# Designing a minibinder for Brachyspira O-linked GlcNAc transferase

Target sequence: MISEENKYFYSALSNIQNKKYDEAIGDLLKVIEIDNDNLDAYHNLARVYYEIKDYDKAIETYNKSIEIYPHDSDTYYYRAEVYMAKKDYDKAIEDLEKAIVKNKAYSDAYYLMSVAYRKKRNIKKLLNI

Starting binder: MSELEELQRTFIRIARDRIKELREIVDDFERKVERQGEVSASEFEDFMDEVDDAVSGMNHFIRTFRRHLERLLEKEQ

Backbone model:
């Protein structure tokens, strides 16, 4: 028997994959209503906001996740990805450093930080017209 | 259907779709190179960034399923 919470969660993942983002948001809000500490629901909700390019809402959703789980290294990594998309490489690096403090073996965070530094360098090159 | 079986079936379905999407990204770039011979360094960097974004999405998807599996196993305590 699939719980009601998990029925909405699986529906959300399917809707995300099919790019039915309004439906996915509705599903994830239902998951949060049932279990307001479900970290996966916050992460996926923020990911949907990222996919539709509502970066402010993505950040707000990750901020709420951090209020609940301040030591989860993945949340800082995911918020850094949003800052990368906003081209705010300084804030991305700050969050990646926090992710690394929480998980010294977070290889993806080290890699993304190197990308952030490269992007900063490339922006300087493009502006030197 | 059990919770675990639903998780497994959902994972497989989404994984297949993500692999298809990544293939399409690579195929589209291949066609561009075939038409133009050579693309700019900037266009090539944009393609690699698109691949990086797709890989990041796959990692996000896998981490979601790992956490969900952990939650299912905790409930069976």
């Amino acid at each position: 028997m699939i719980s009601e919470e998990n029925k909405y969660f699986y529906s959300a993942l399917s809707n995300i994959q099919n790019k039915k983002y309004d439906e996915a948001i509705g599903d994830l809000l239902k998951v949060i209503e049932i279990d307001n500490d479900n970290l996966d629901a916050y992460h996926n909700l923020a990911r949907v906001y990222y996919e539709i390019k509502d970066y402010d809402k993505a950040i707000e959703t990750y901020n709420k996740s951090i209020e609940i789980y301040p030591h989860d290294s993945d949340t800082y990594y995911y918020r850094a990805e949003v800052y990368m998309a906003k081209k705010d490489y300084d804030k991305a690096i700050e969050d990646l450093e926090k992710a690394i403090v929480k998980n010294k073996a977070y290889s993806d965070a080290y890699y993304l930080m190197s990308v952030a530094y490269r992007k900063k360098r490339n922006i300087k090159k493009l502006l030197n017209i | 259907m059990s919770e675990l079986e639903e998780l497994q079936r959902t994972f497989i379905r989404i994984a297949r779709d993500r692999i298809k999407e990544l293939r399409e990204i690579v195929d589209d770039f291949e066609r561009k190179v075939e038409r133009q011979g050579e693309v700019s360094a900037s266009e090539f960097e944009d393609f690699m960034d698109e691949v990086d974004d797709a890989v990041s999405g796959m990692n996000h998807f896998i981490r979601t399923f790992r956490r969900h599996l952990e939650r299912l196993l905790e409930k069976e305590q």

All structures and binding outcomes here come from computational prediction, not measurement.

## Step 1

What does H68N, in the binder's second helix, do?

Result: Predicted binding is reduced. His68 packs against target Phe9 and Tyr10 and hydrogen-bonds to Tyr10. Asparagine gives no reliable pose, perhaps because it lacks a ring to rest against these aromatics.

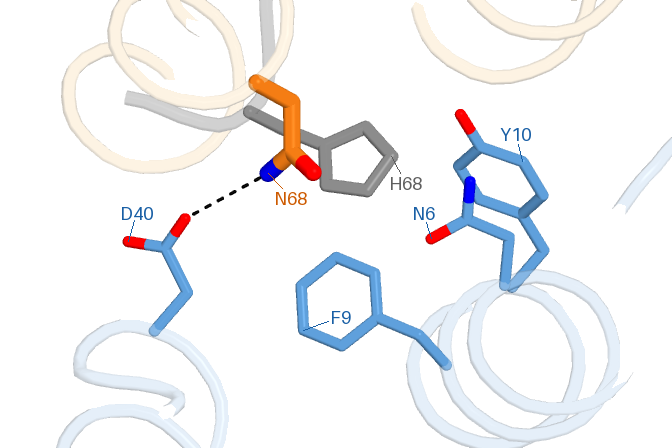
H68N near target Phe9 and Tyr10, with the old side chain gray, the new one orange and target residues blue. Each close-up shows one of several predicted models, with close polar atoms joined by dashes; the text goes by what most predictions agree on, which may be fewer bonds.

## Step 2

How does the starting binder respond to E3Y, E21V and R71Q?

Result: The set is expected to reduce affinity. Originally, Glu3 hydrogen-bonds to target Ser3 and Asn6, Glu21 hydrogen-bonds to target Gln17, and Arg71 forms salt bridges with target Glu5 and Asp35. The variant has no dependable placement, and no single substitution can be blamed.

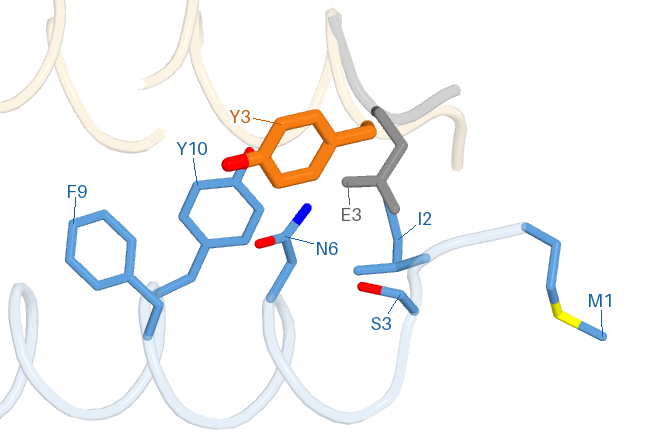
E3Y, overlaid on the earlier pose, near target Ile2, Ser3 and Asn6.

## Step 3

What follows from combining R18K, D49G and H68A?

Result: This is a predicted loss, with an uncertain pose. The substitutions replace Arg18, which hydrogen-bonds to target Gln17; Asp49, which pairs with target Lys119; and the His68 ring. Step 1 suggests that losing the ring could suffice.

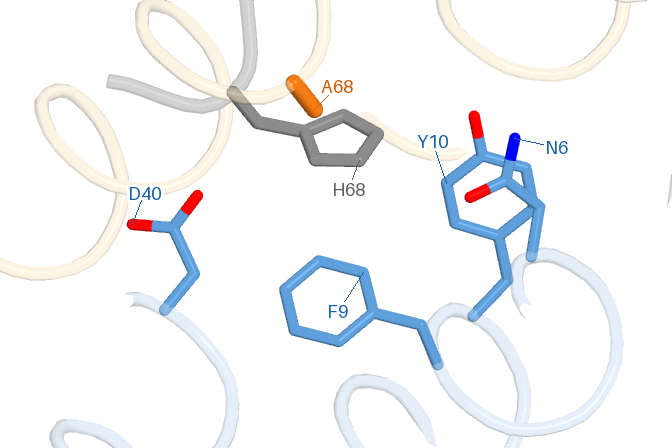
H68A near target Phe9 and Tyr10.

## Step 4

What happens with E45D in the second helix?

Result: Predicted binding is essentially unchanged. Glu45 only grazes target Arg118, whereas Asp45 forms a salt bridge with target Lys119. The new pairing brings no evident benefit, so the starting binder remains the running best.

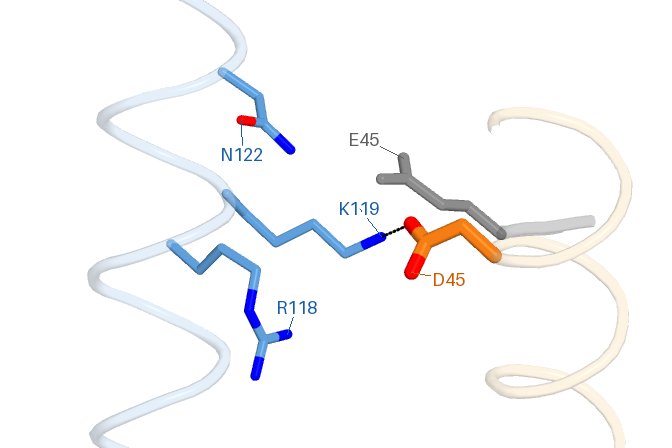
E45D near target Arg118 and Lys119.

## Step 5

How does E21Y, in the first helix, fare?

Result: Predicted binding is reduced, and the binder cannot be placed with confidence. Glu21 hydrogen-bonds to target Gln17, and a bulky tyrosine may be unable to reproduce the carboxylate's geometry.

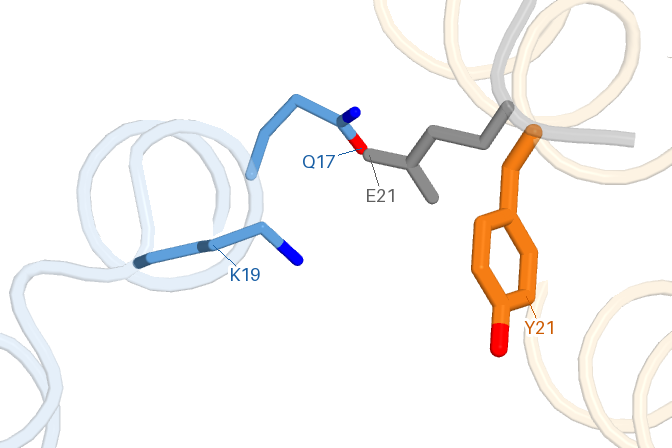
E21Y near target Gln17 and Lys19.

## Step 6

What is the effect of R71D?

Result: It is expected to reduce affinity. Arg71 pairs with target Glu5 and Asp35 and lies against target Asn38. The variant's pose is unresolved, but an aspartate would plausibly be repelled by this acidic patch.

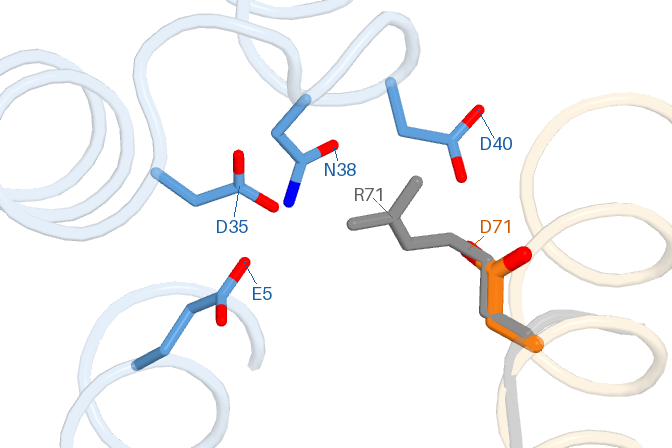
R71D, overlaid on the earlier pose, near target Glu5, Asp35 and Asn38.

## Step 7

What does R71M do at the same position?

Result: A predicted loss follows, again without a trustworthy pose. Methionine is long and flexible but cannot form arginine's salt bridges. Together with step 6, this suggests that the site favors a positive, hydrogen-bonding group.

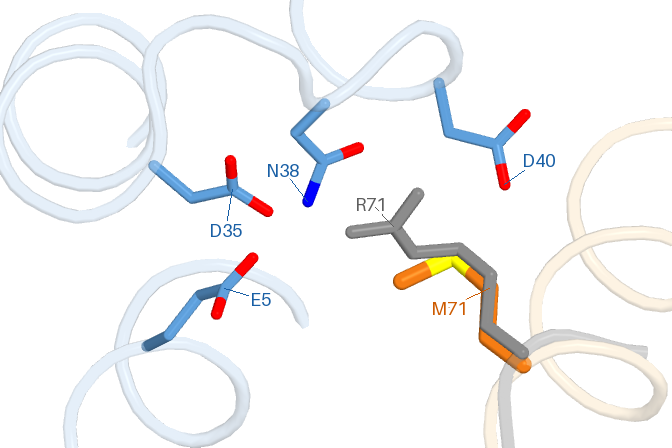
R71M near target Glu5, Asp35 and Asn38.

## Step 8

How does E3I, near the binder's N-terminus, turn out?

Result: Predicted binding is reduced. Glu3 packs against target Ile2 and Asn6 and hydrogen-bonds to Asn6 and the target's Ser3 backbone. Isoleucine's side chain cannot form such bonds, which may explain why no convincing pose emerges.

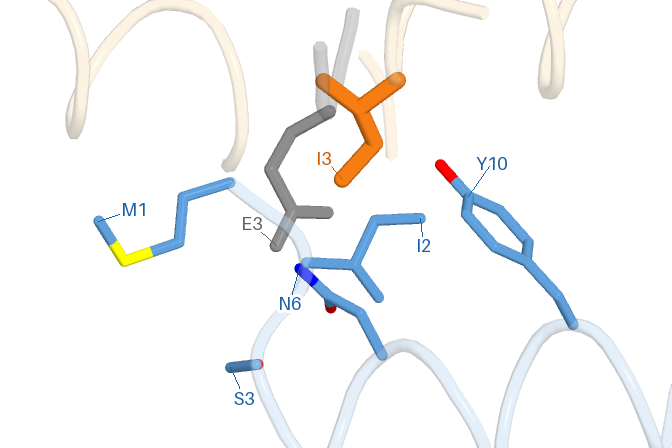
E3I near target Ile2, Ser3 and Asn6.

## Step 9

What comes of T10L in the first helix?

Result: This is a large predicted gain, and the variant becomes the running best. Thr10 scarcely reaches target Tyr10, while Leu10 packs against both Tyr10 and target Leu13, probably covering this hydrophobic surface better.

Binder Glu3 also gains packing and a hydrogen bond with target Tyr10, and binder Arg13 bonds to target Ser14. Glu3's bond to the target's Ser3 backbone is lost, as is the salt bridge from binder Asp49 to target Lys119.

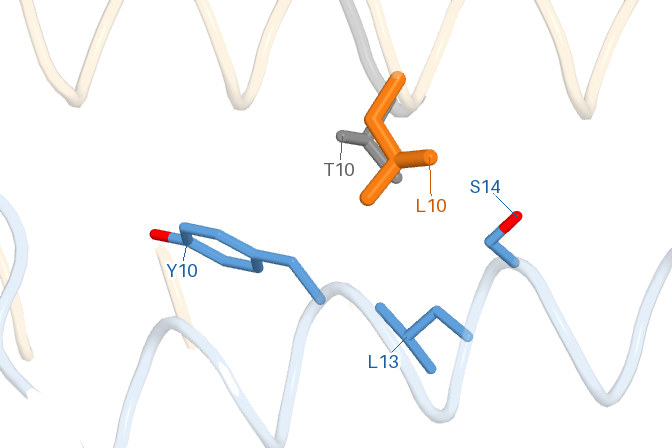
T10L near target Tyr10, Leu13 and Ser14.

## Step 10

How do L10F, R18Q and R71Q affect the running best?

Result: Predicted binding is sharply reduced, with no credible pose. Phenylalanine may crowd the space Leu10 occupies against target Tyr10 and Leu13. However, the arginines facing target Gln17, Glu5 and Asp35 also go, so the cause remains open.

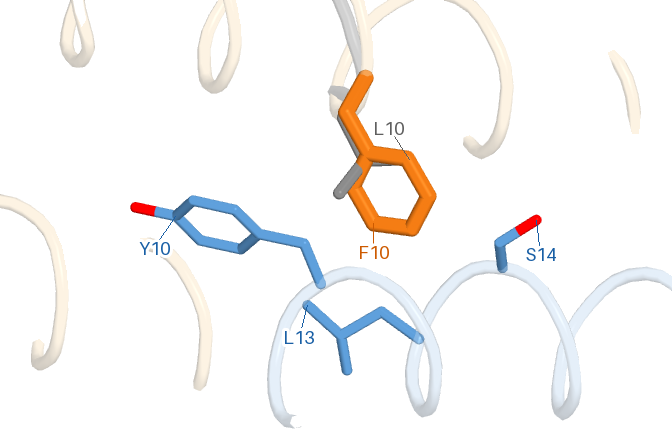
L10F, overlaid on the earlier pose, near target Tyr10 and Leu13.

## Step 11

What does E3D do to the running best?

Result: Predicted binding holds about level, and Glu3 stays. The shorter aspartate loses contact with target Tyr10 but still touches target Ile2 and hydrogen-bonds to target Asn6. Compared with isoleucine, this suggests that a carboxylate matters more than reach.

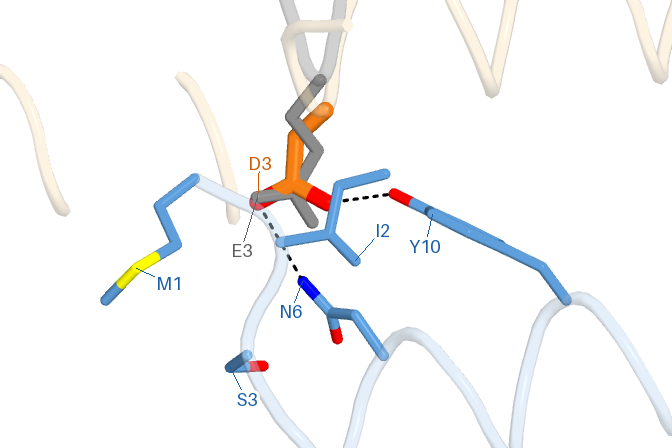
E3D near target Ile2, Asn6 and Tyr10.

## Step 12

What happens with R63T in the second helix?

Result: There is little predicted change, and Arg63 is retained. Arginine forms salt bridges with target Asp74 and Asp108 and hydrogen bonds with target Tyr78 and Tyr106. Threonine merely brushes Asp74 and Tyr78. Binder His60 gains a hydrogen bond to target Arg47, but the contacts do not clearly explain this tolerance.

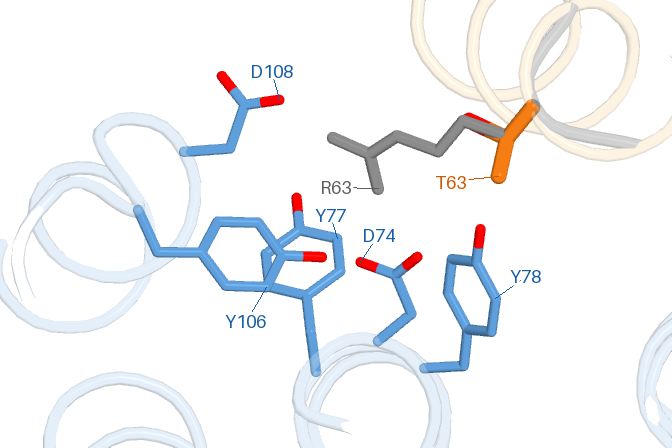
R63T near target Asp74, Tyr78, Tyr106 and Asp108.

## Step 13

How do E3K, I14L and E21K fare together?

Result: They are expected to reduce affinity greatly, and the pose becomes uncertain. Lysines replace the glutamates that hydrogen-bond to target Asn6, Tyr10 and Gln17, while leucine reshapes a side chain resting on target Leu13 and Gln17. Losing the carboxylates is a plausible cause, though no substitution is isolated.

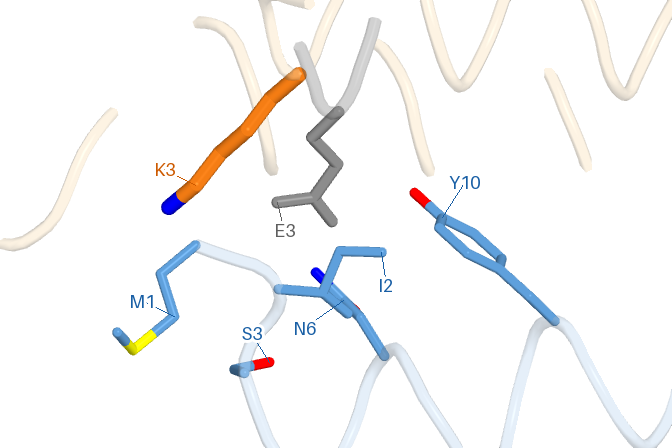
E3K near target Ile2, Asn6 and Tyr10.

## Step 14

What is the effect of D53H in the second helix?

Result: Predicted binding is improved, and His53 joins Leu10 in the running best. Asp53 has no persistent target contact, whereas histidine packs against target Tyr50 and hydrogen-bonds to target Glu51. Its polar ring seems suited to this aromatic and acidic pair. Binder Asp49 also regains its salt bridge with target Lys119, and binder Arg67 forms one with target Asp40.

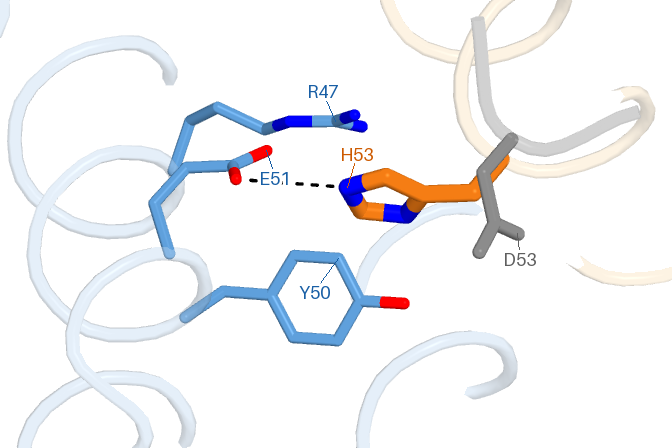
D53H near target Arg47, Tyr50 and Glu51.

## Step 15

What follows from D17G, D46E and H60L?

Result: Predicted binding is about the same, so none is carried forward. Leu60 packs against target His43, Asn44, Arg47 and Tyr78 as His60 does, suggesting that filling this space is what counts. Gly17 gives up most of Asp17's contact with target Gln17, and neither acid at binder position 46 steadily engages the target.

Elsewhere, binder Arg18 loses its bond to Gln17, and binder Arg71 trades target Glu5 and Asp35 for Asp40. Offsetting effects are possible.

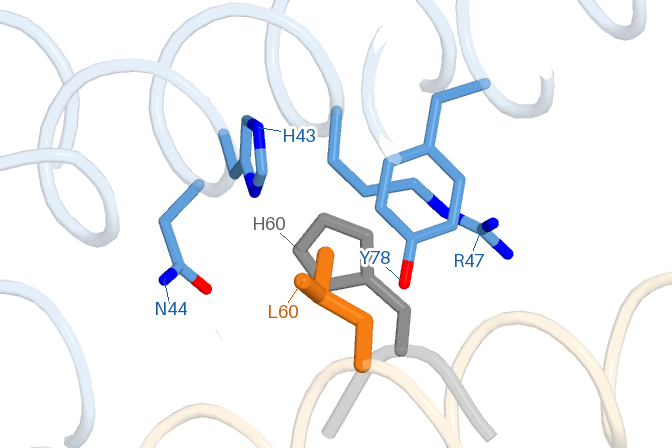
H60L near target His43, Asn44, Arg47 and Tyr78.

## Step 16

What do E6F, L7A and R13Q do in the first helix?

Result: The combination is expected to enhance affinity and becomes the running best. Glu6 touches only target Ile2 by this stage, while Phe6 packs against both Ile2 and target Tyr10. Ala7 keeps Leu7's contact with Tyr10, and neither Arg13 nor Gln13 makes a lasting target contact. Binder Leu10 loses its packing on target Leu13. The added aromatic packing may help, but the gain can be credited only to the set.

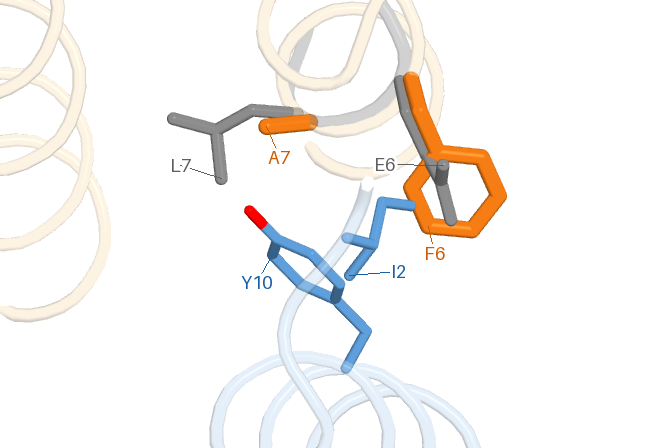
E6F and L7A near target Ile2 and Tyr10.

## The resulting design

The overall best carries E6F, L7A, T10L, R13Q and D53H. Its interface is confidently modelled, and its predicted binding is much improved over the start.

Final binder: MSELEFAQRLFIQIARDRIKELREIVDDFERKVERQGEVSASEFEDFMDEVDHAVSGMNHFIRTFRRHLERLLEKEQ

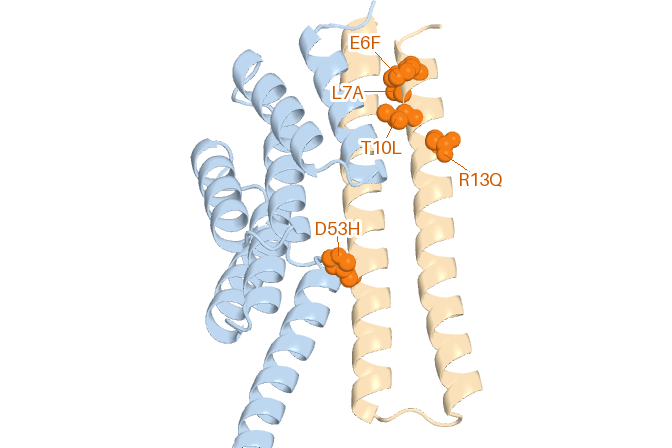
The whole final complex, with the target pale blue, the binder pale orange and side chains that differ from the start as orange spheres.

## What this target wants

The predictions favor hydrophobic coverage of target Ile2, Phe9, Tyr10 and Leu13. Leucine at binder position 10 gives the largest predicted gain, and Phe6 with Ala7 is favored in combination with Gln13. Binder Ile14, Thr64 and Phe65 also cover this surface, though none is tested alone.

Polar partners are favored around that patch: an acid at binder position 3 for target Asn6, glutamate at 21 for target Gln17, and histidine at 68 for target Phe9 and Tyr10. Arginine is preferred at binder position 71, although it ends up hydrogen-bonded to target Asn38 without its original salt bridges. Farther along the interface, histidine at binder position 53 suits target Tyr50 and Glu51.

Binder positions 45, 60 and 63 appear more forgiving, and an extra salt bridge need not improve predicted binding. The predictions disfavor isoleucine at binder position 3, tyrosine at 21, asparagine at 68, and aspartate or methionine at 71.